Mutating an antibody Fv against a DUF4286 protein

The target is a DUF4286 domain-containing protein from Bacteroidota, and the binder is an antibody Fv with a heavy chain (HC) and a light chain (LC). All structures and outcomes here are model predictions, not experimental results.

Target sequence: MSEHIYNVTVVVNPVIEERWLKWMRKEHIPNVMETGLFLSFVFTQVFPEQEQDHPSYSIQYRAADLESIKLYMQMYADGLREQSSKAWGEHALAFRTVLEVLDENE

Starting design: VH: EVQLVQSGAEVKKPGSSVKVSCKASGYTFTDYIMHWVRQAPGQGLEWIGEINAKANWKKYNQKFKDRATLTVDKSTSTAYMELSSLRSEDTAVYYCARAVSGLSAGSLGVWGQGTLVTVSS VL: DIQMTQSPSSVSASVGDRVTITCKASQSVYNGLAWYQQKPGKSPKLLIYKVGNLQSGVPSRFSDSGSGTDFTLTISSLQPEDFATYFCQQSFRRPLTFGGGTKVEIK

Computed backbone of the complex, before any changes:
């Protein structure tokens, strides 16, 4: 079974950026990890080639298999999205992709 | 009120199996993860594994993966933990514990009363 | 696996004393830390989870602090019913792991 990545890209209103970063580190990312469905995460800032009005961030959650991500989406994702929406509304807009790891090099 | 009521104490011989039940009430059984934890005499708490009744999904501590089996019966709101190939070092109180919530799935909010399993020759 | 180290292993205290218990994780668990109280012959009882989230029915004299690897449980004014063993537990990553416990005894 191949590892998969649940990738979440978030476009953040600059007005709430600093508070959102603290919330991501202290609450949201740990909540996602606490589900037990992900092995690790990488939290990154996106540096686009074209200037953008709003900063963007990526959180890549690594899972042991696709089934772990499917379970996350079935069981937890709606509750975690509601938590984010209640806290930030339209000021933090998320886009999701599910990736299969085909190869990696040390 | 949320309650977890476990089956009674058991005395087992080495090499046998035990199956502990945990009957849940006072909440929607399929909405929360059920955990299993044990406590050997004079030792701390050790996590055995967890089961999600809605998805019938399980995760085990690697230490127990080959010997522990977690199951549920949704119709009776009952979780089960079976441990096979028992050894004297498996003598412990076995607890079921429900997660606090879906968002706090690794924090153990409600605990059963415990089931003493004694393994002796 | 993330190892949890509690100190002290025991403490003798009088009613009214402030009691502090520490818990260290072998790697960052962020805010994923819970505290349990266990009295002899009883199952553990959750006190606080994910740092600062007091479980319903738990007295406000119980508080915790910390993040990352270093955490503290504080009982601001010890009561007779607080003589028990206390465990920390990280909830950040599987397998879930517990500290060795701290026994709070009457002086």
């Amino acid at each position: 079974m191949s590892e998969h990545i649940y990738n979440v890209t978030v476009v953040v209103n600059p007005v709430i950026e600093e508070r959102w970063l603290k919330w991501m580190r202290k609450e949201h990312i740990p909540n996602v990890m606490e589900t037990g469905l992900f092995l690790s995460f990488v939290f990154t800032q996106v540096f686009p080639e074209q200037e953008q009005d709003h900063p963007s961030y990526s959180i890549q959650y690594r899972a042991a298999d696709l089934e772990s991500i499917k379970l996350y989406m079935q069981m937890y994702a709606d509750g975690l999205r509601e938590q984010s929406s209640k806290a930030w509304g339209e000021h933090a807009l998320a886009f999701r992709t599910v990736l299969e790891v085909l190869d990696e090099n040390e | 009120e949320v309650q977890l009521v476990q089956s009674g104490a058991e005395v087992k011989k080495p090499g046998s199996s035990v199956k502990v039940s945990c009957k849940a009430s006072g909440y929607t059984f399929t909405d929360y993860i059920m955990h299993w934890v044990r406590q050997a005499p004079g030792q701390g708490l050790e996590w055995i594994g967890e089961i999600n009744a809605k998805a019938n999904w399980k995760k085990y501590n690697q230490k127990f993966k080959d010997r522990a089996t977690l199951t549920v019966d949704k119709s009776t709101s009952t979780a089960y933990m079976e441990l096979s190939s028992l050894r004297s070092e498996d003598t412990a109180v076995y607890y079921c514990a429900r997660a606090v919530s879906g968002l706090s799935a690794g924090s153990l909010g409600v605990w059963g009363q415990g089931t003493l399993v004694t393994v002796s020759s | 696996d993330i190892q949890m180290t509690q100190s002290p292993s025991s403490v003798s205290a009088s009613v009214g004393d402030r009691v502090t218990i520490t818990c260290k994780a072998s790697q960052s668990v962020y805010n994923g830390l819970a505290w349990y109280q266990q009295k002899p012959g009883k199952s553990p009882k959750l006190l606080i989870y994910k740092v600062g989230n007091l479980q319903s029915g738990v007295p406000s004299r119980f508080s915790d602090s910390g993040s990352g690897t270093d955490f503290t449980l504080t009982i601001s004014s010890l009561q007779p019913e607080d003589f028990a063993t206390y465990f920390c537990q990280q909830s950040f990553r599987r397998p879930l792991t517990f500290g060795g416990g701290t026994k709070v005894e009457i002086k």

Residues are numbered sequentially along each chain, not by an antibody scheme. The starting design sits over the target helix carrying Glu34, the loop after it, and a second helical stretch around target Met75. HC Ala105, Gly106 and Ser107, in CDR-H3, offer backbone hydrogen bonds to target Glu34, while CDR-H2 rests against target Leu37, Leu71 and Met75. LC Tyr30 and Phe92 together cover target Pro30, Met33 and Phe41. LC Asn31, Lys50 and Arg94 and HC Lys59 add hydrogen bonds. This design is the first running best.

Trial 1. HC Ser104, in CDR-H3, only grazes target Glu34. Is HC p.Ser104His worth making?

Prediction: Not for binding, where no real change is expected. The histidine brushes target Asn31 and Glu34, and LC Lys50 gains a salt bridge to that glutamate. Position 104 seems too peripheral to matter much, and the starting design stays.

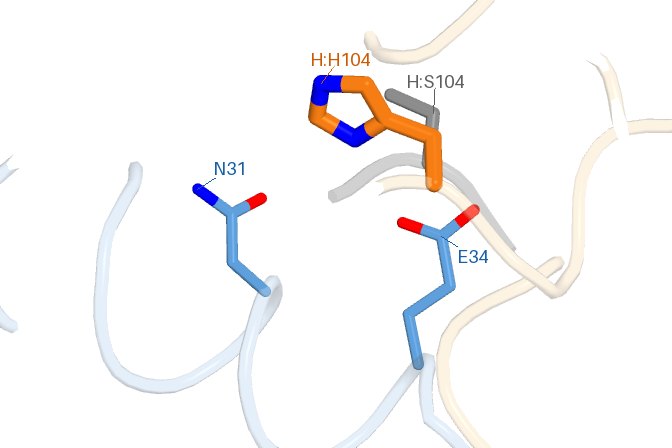
HC p.Ser104His, with the old side chain in gray, the new one in orange, and target Asn31 and Glu34 in blue. Each close-up shows one of several predicted models, with close polar atoms joined by dashes; the discussion ignores those that don't recur across predictions.

Trial 2. HC Trp57, in CDR-H2, lies against target Leu37 and Leu71. How does HC p.Trp57Tyr affect the thermodynamic favourability of binding?

Prediction: It is essentially unaffected in the model. Tyrosine keeps both leucine contacts and reaches target Met75, while HC Lys54 loses its contact with that methionine. Either aromatic ring apparently serves this hydrophobic patch. The mutation is not carried forward.

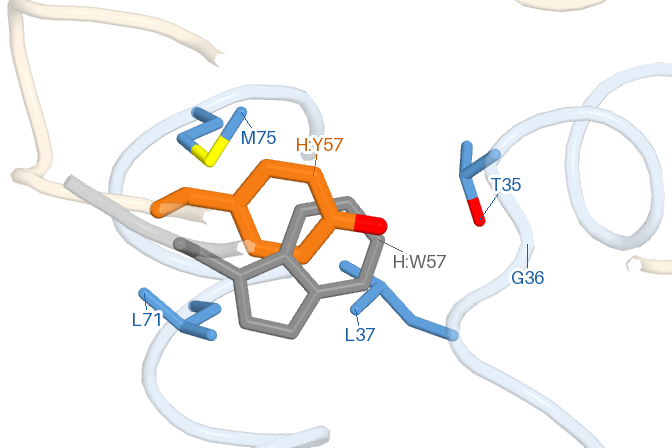
HC p.Trp57Tyr beside target Leu37, Leu71 and Met75.

Trial 3. HC Ala105, in CDR-H3, hydrogen-bonds through its backbone to target Glu34. What happens to affinity when HC p.Ala105Pro is introduced?

Prediction: Computed affinity rises sharply, and this becomes the running best. Proline has no amide hydrogen to donate, so the bond goes, but its ring nestles against target Glu34 and Tyr76. LC Lys50 gains a salt bridge to target Glu34, and HC Leu103 shifts from target Leu80 to Gly79. HC Ser107 loses a hydrogen bond to target Glu34, and HC Lys54 leaves target Met75. Closer packing and a stiffer loop plausibly outweigh these losses.

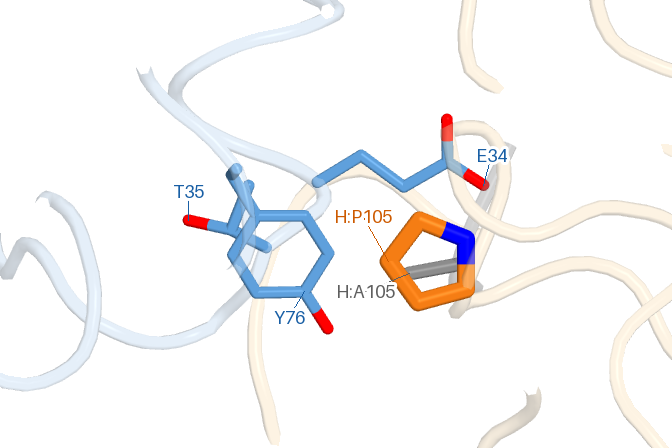
HC p.Ala105Pro with target Glu34, Thr35 and Tyr76.

Trial 4. HC Trp57 covers target Leu37 and Leu71, and the backbone of HC Gly106 bonds to target Glu34. Is it worth combining HC p.Trp57Tyr with HC p.Gly106Ala?

Prediction: Probably, yes. A gain in binding is predicted, and both mutations join HC Pro105 in the running best. The tyrosine meets target Leu37 and Met75, while the alanine packs against target Glu34 in place of the hydrogen bond. HC Ala55 reaches target Met75, and LC Ser91 eases off target Glu34. Alanine may steady the loop, and the tyrosine made little difference earlier, but neither is tested alone on this background, so the credit belongs to the pair.

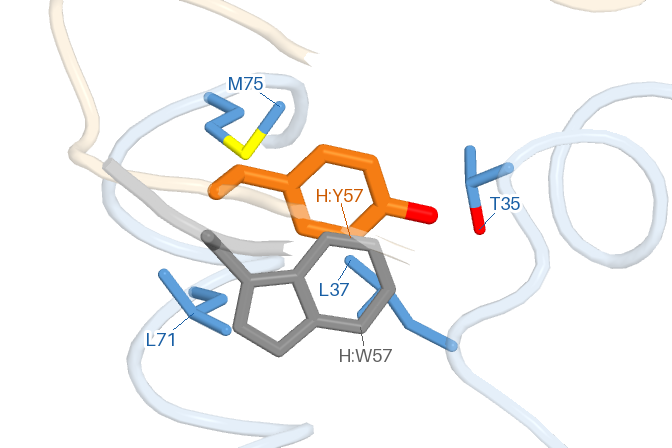
HC p.Trp57Tyr with target Thr35, Leu37, Leu71 and Met75.

Trial 5. HC Leu103, in CDR-H3, rests on target Gly79 and Gln83, and LC Ser91, in CDR-L3, skims target Glu34. How does the favourability of binding respond to HC p.Leu103Asp with LC p.Ser91Gly?

Prediction: It goes down steeply in the model, and the running best stands. The complex cannot be placed reliably, so there are no new contacts to read. Aspartate may be costly to strip of water where leucine lay on the helix, and glycine may loosen CDR-L3, but their effects cannot be separated.

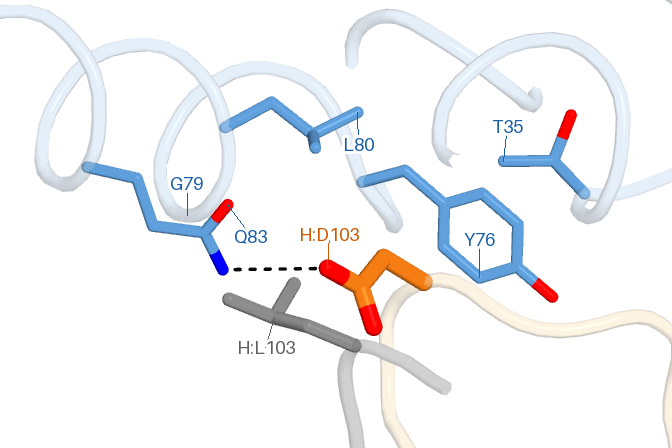
HC p.Leu103Asp with target Tyr76, Gly79, Leu80 and Gln83.

Trial 6. HC Tyr57 contacts target Leu37 and Met75, and HC Pro105 contacts target Glu34 and Tyr76. What happens to affinity with HC p.Tyr57Trp and HC p.Pro105Lys?

Prediction: Affinity is expected to fall greatly, and neither mutation is kept. No dependable binding arrangement emerges. Tryptophan was tolerated earlier, so suspicion falls on exchanging a compact, rigid proline for a long, charged lysine, although this trial does not isolate it.

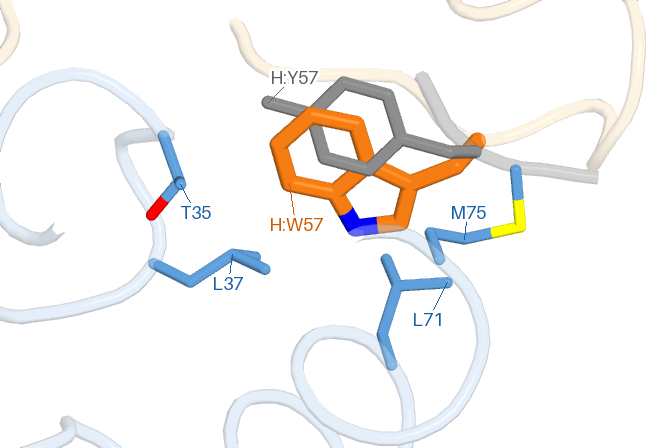
HC p.Tyr57Trp near target Leu37, Leu71 and Met75.

Trial 7. HC Ile33, in CDR-H1, makes only glancing contact with target Met75 and Tyr76. Would HC p.Ile33Asp be worthwhile?

Prediction: Probably not. Binding is predicted to fall, so isoleucine stays. The aspartate presses on target Tyr76 and hydrogen-bonds to it, and some packing is gained elsewhere, but HC Lys59 loses its bond to the backbone of target Gly36. Placing a charge beside this largely nonpolar patch may cost more than the new bond repays.

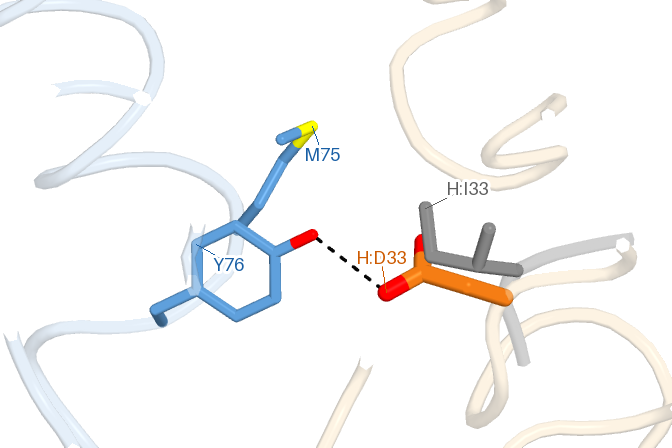
HC p.Ile33Asp beside target Met75 and Tyr76.

Trial 8. In the running best, HC Ser104 still touches target Glu34 only lightly. How does HC p.Ser104His affect the favourability of binding now that proline and alanine follow it in the loop?

Prediction: It is computed to stay about the same, and serine is retained. This time the histidine both leans on target Glu34 and hydrogen-bonds to it. That bond may simply replace one with water, which would fit the neutral outcome on both backgrounds.

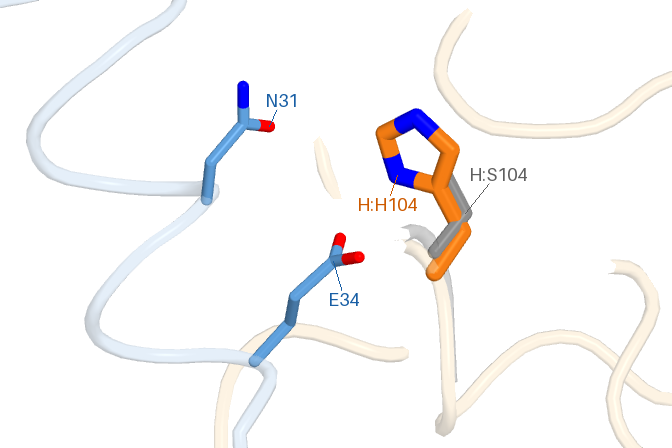
HC p.Ser104His near target Asn31 and Glu34.

Trial 9. HC Ile33 lies at the edge of target Met75 and Tyr76, and LC Phe92, in CDR-L3, sits against target Met33. What becomes of affinity with HC p.Ile33Arg and LC p.Phe92Tyr?

Prediction: Modelled affinity falls, and the pair is set aside. The arginine hydrogen-bonds to target Tyr76 and the backbone of target Thr35, and the tyrosine covers target Pro30 and Met33. CDR-H2 contacts shift, with HC Lys59 again losing its bond to target Gly36. A charge at HC position 33 may be the trouble once more, but the tyrosine could contribute.

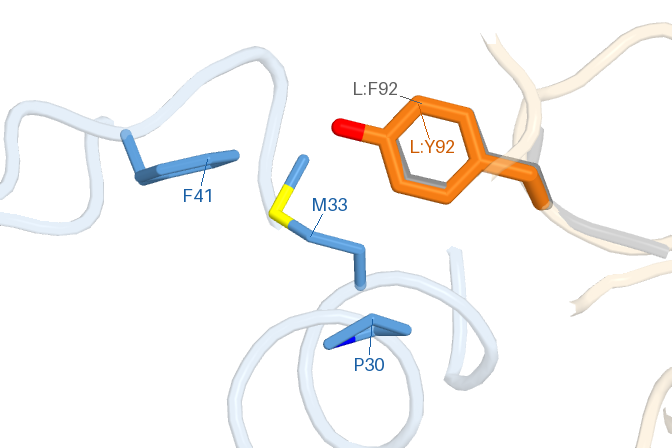
LC p.Phe92Tyr with target Pro30, Met33 and Phe41.

Trial 10. HC Ala106 is tucked against target Glu34. Is HC p.Ala106Lys worth making?

Prediction: Probably not. A large loss of binding is predicted, and alanine stays. Lysine near a glutamate might suggest a salt bridge, but the model finds no convincing placement for the complex. A likely explanation is that this position has room only for a small residue such as glycine or alanine.

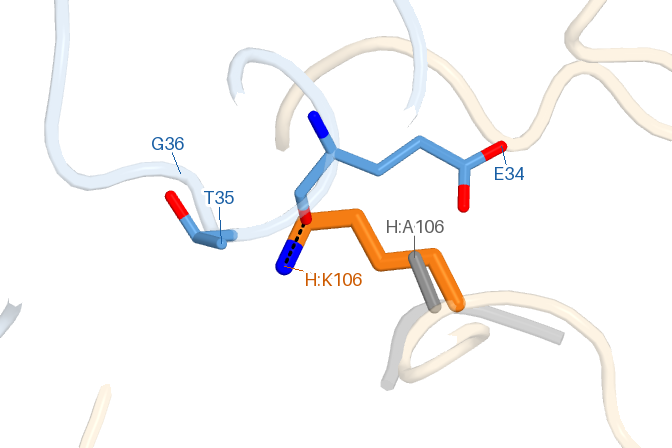
HC p.Ala106Lys with target Glu34, Thr35 and Gly36.

Trial 11. HC Ile33 remains just within reach of target Met75 and Tyr76. How is the thermodynamic favourability of binding affected by HC p.Ile33His?

Prediction: It is expected to go down, leaving the running best unchanged. Histidine packs against target Met75 and hydrogen-bonds to target Tyr76, so the contacts alone do not explain the loss. Every polar replacement tried here bonds to that tyrosine, yet each design fares worse. Isoleucine may be supporting the neighbouring binder loops in a way they cannot.

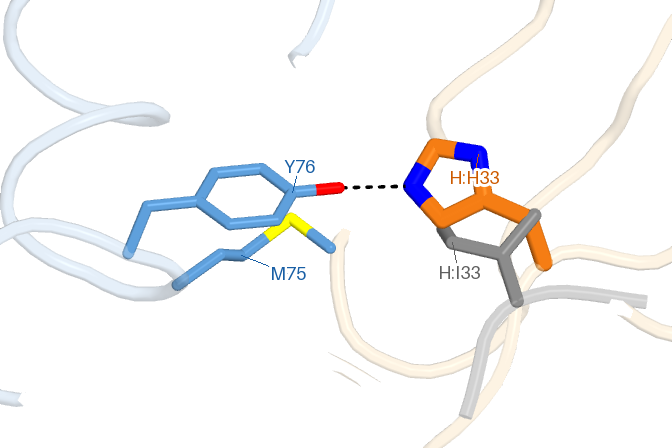
HC p.Ile33His beside target Met75 and Tyr76.

Trial 12. LC Lys50, in CDR-L2, hydrogen-bonds to target Asn31 and forms a salt bridge with target Glu34. What happens to affinity when LC p.Lys50Tyr is introduced?

Prediction: Computed affinity drops a long way, so lysine is kept. Tyrosine lies across target Pro30, Asn31 and Glu34 and hydrogen-bonds to the latter two, but it cannot form the salt bridge. Balancing the charge of a glutamate enclosed by the binder probably matters more than the added neutral contacts.

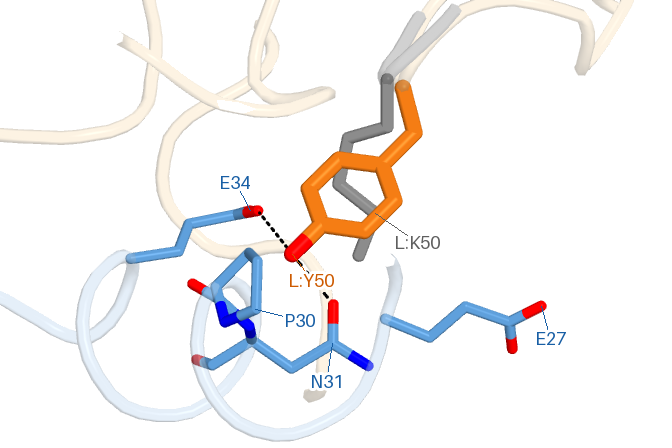
LC p.Lys50Tyr with target Pro30, Asn31 and Glu34.

Trial 13. LC Asn31, in CDR-L1, bonds to the backbone of target Lys26. LC Arg94, in CDR-L3, bonds to the backbone of target Glu34 and lies over target Gly36. Are LC p.Asn31Trp and LC p.Arg94Gln worth making together?

Prediction: Probably not. Binding is predicted to be much weaker, and neither is adopted. The tryptophan rests on target Arg25 and Lys26 and the glutamine stays over target Gly36, but both backbone bonds disappear. LC Tyr30 also leaves target Pro30, though CDR-H3 and LC Ser91 regain some contacts. The lost bonds probably help anchor the LC, but the blame cannot be assigned to one mutation.

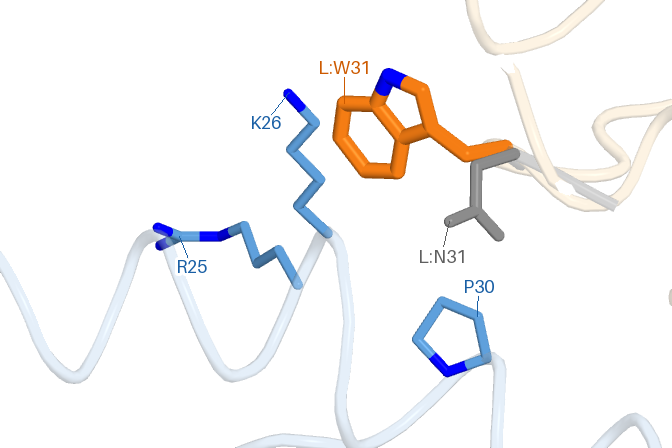
LC p.Asn31Trp with target Arg25, Lys26 and Pro30.

Trial 14. LC Arg93 grazes target Leu39, while LC Arg94 holds the backbone of target Glu34 and covers target Gly36. How do LC p.Arg93Ser and LC p.Arg94Phe affect the favourability of binding?

Prediction: It goes down sharply in the model, and the running best stands. The serine has no lasting contact with the target, and the phenylalanine covers target Gly36 without the hydrogen bond. Both designs lacking LC Arg94 fare far worse, which suggests that its bond matters, though each carries a second mutation.

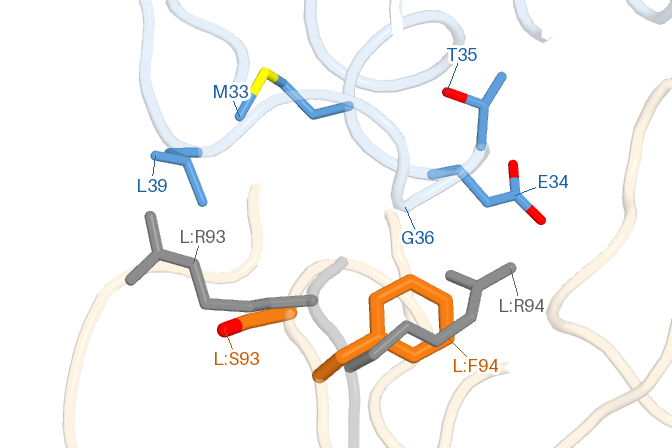
LC p.Arg93Ser and LC p.Arg94Phe with target Met33, Glu34, Gly36 and Leu39.

Trial 15. LC Arg93, in CDR-L3, has only its faint contact with target Leu39. What happens to affinity with LC p.Arg93Leu?

Prediction: Modelled affinity rises, and the leucine enters the running best. It brushes target Met33, Phe38 and Leu39. A nonpolar side chain plausibly suits this hydrophobic edge better than a charged one, although such light contacts explain the gain only in part.

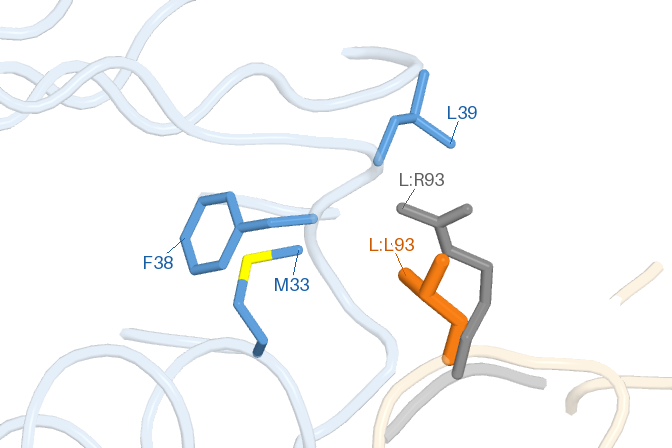
LC p.Arg93Leu beside target Met33, Phe38 and Leu39.

Trial 16. HC Gly102, in CDR-H3, scarcely meets target Tyr76. Is HC p.Gly102Ile worth making?

Prediction: Not for binding, which is expected to hold steady. Isoleucine also only skims target Tyr76, so its extra bulk probably points away from the interface. Glycine stays.

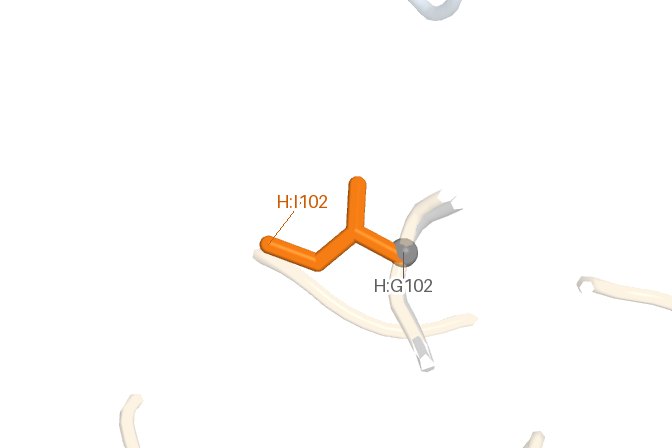
HC p.Gly102Ile, with no target residue near enough to be drawn.

The best design overall comes from trial 15 and carries HC p.Trp57Tyr, HC p.Ala105Pro, HC p.Gly106Ala and LC p.Arg93Leu. It is predicted to bind far better than the start, and its interface is modelled with confidence.

Final design: VH: EVQLVQSGAEVKKPGSSVKVSCKASGYTFTDYIMHWVRQAPGQGLEWIGEINAKANYKKYNQKFKDRATLTVDKSTSTAYMELSSLRSEDTAVYYCARAVSGLSPASLGVWGQGTLVTVSS VL: DIQMTQSPSSVSASVGDRVTITCKASQSVYNGLAWYQQKPGKSPKLLIYKVGNLQSGVPSRFSDSGSGTDFTLTISSLQPEDFATYFCQQSFLRPLTFGGGTKVEIK

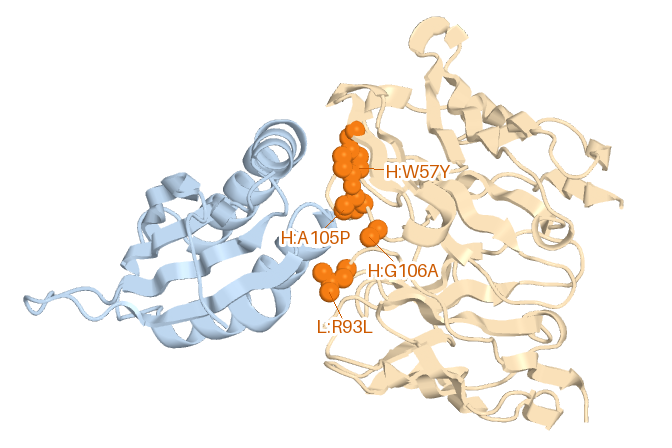
The whole final complex, with the target in pale blue, the binder in pale orange, and side chains that differ from the start as orange spheres.

The predictions favour a binder built around target Glu34. They prefer a rigid proline at HC 105 against that glutamate and target Tyr76, a small residue at HC 106, and a positive lysine at LC 50 for the salt bridge. They also favour keeping the hydrogen bonds to the target backbone from LC Arg94, LC Asn31 and HC Lys59, though none of these is tested alone.

Around that centre, the favoured surface is mostly nonpolar. It has an aromatic ring at HC 57 over target Leu37, Leu71 and Met75, and leucine at LC 93 beside target Met33, Phe38 and Leu39. It retains HC Ile33, HC Leu103 along the second helical stretch, and the rings of LC Tyr30 and Phe92. The larger side chains tried at HC 102 and 104 bring no predicted benefit. The predictions argue against polar or charged residues at HC 33, lysine at HC 106 and loss of the charge at LC 50, and less certainly against charges at HC 103 and 105. On this target, extra hydrogen bonds alone are a poor guide to better predicted binding.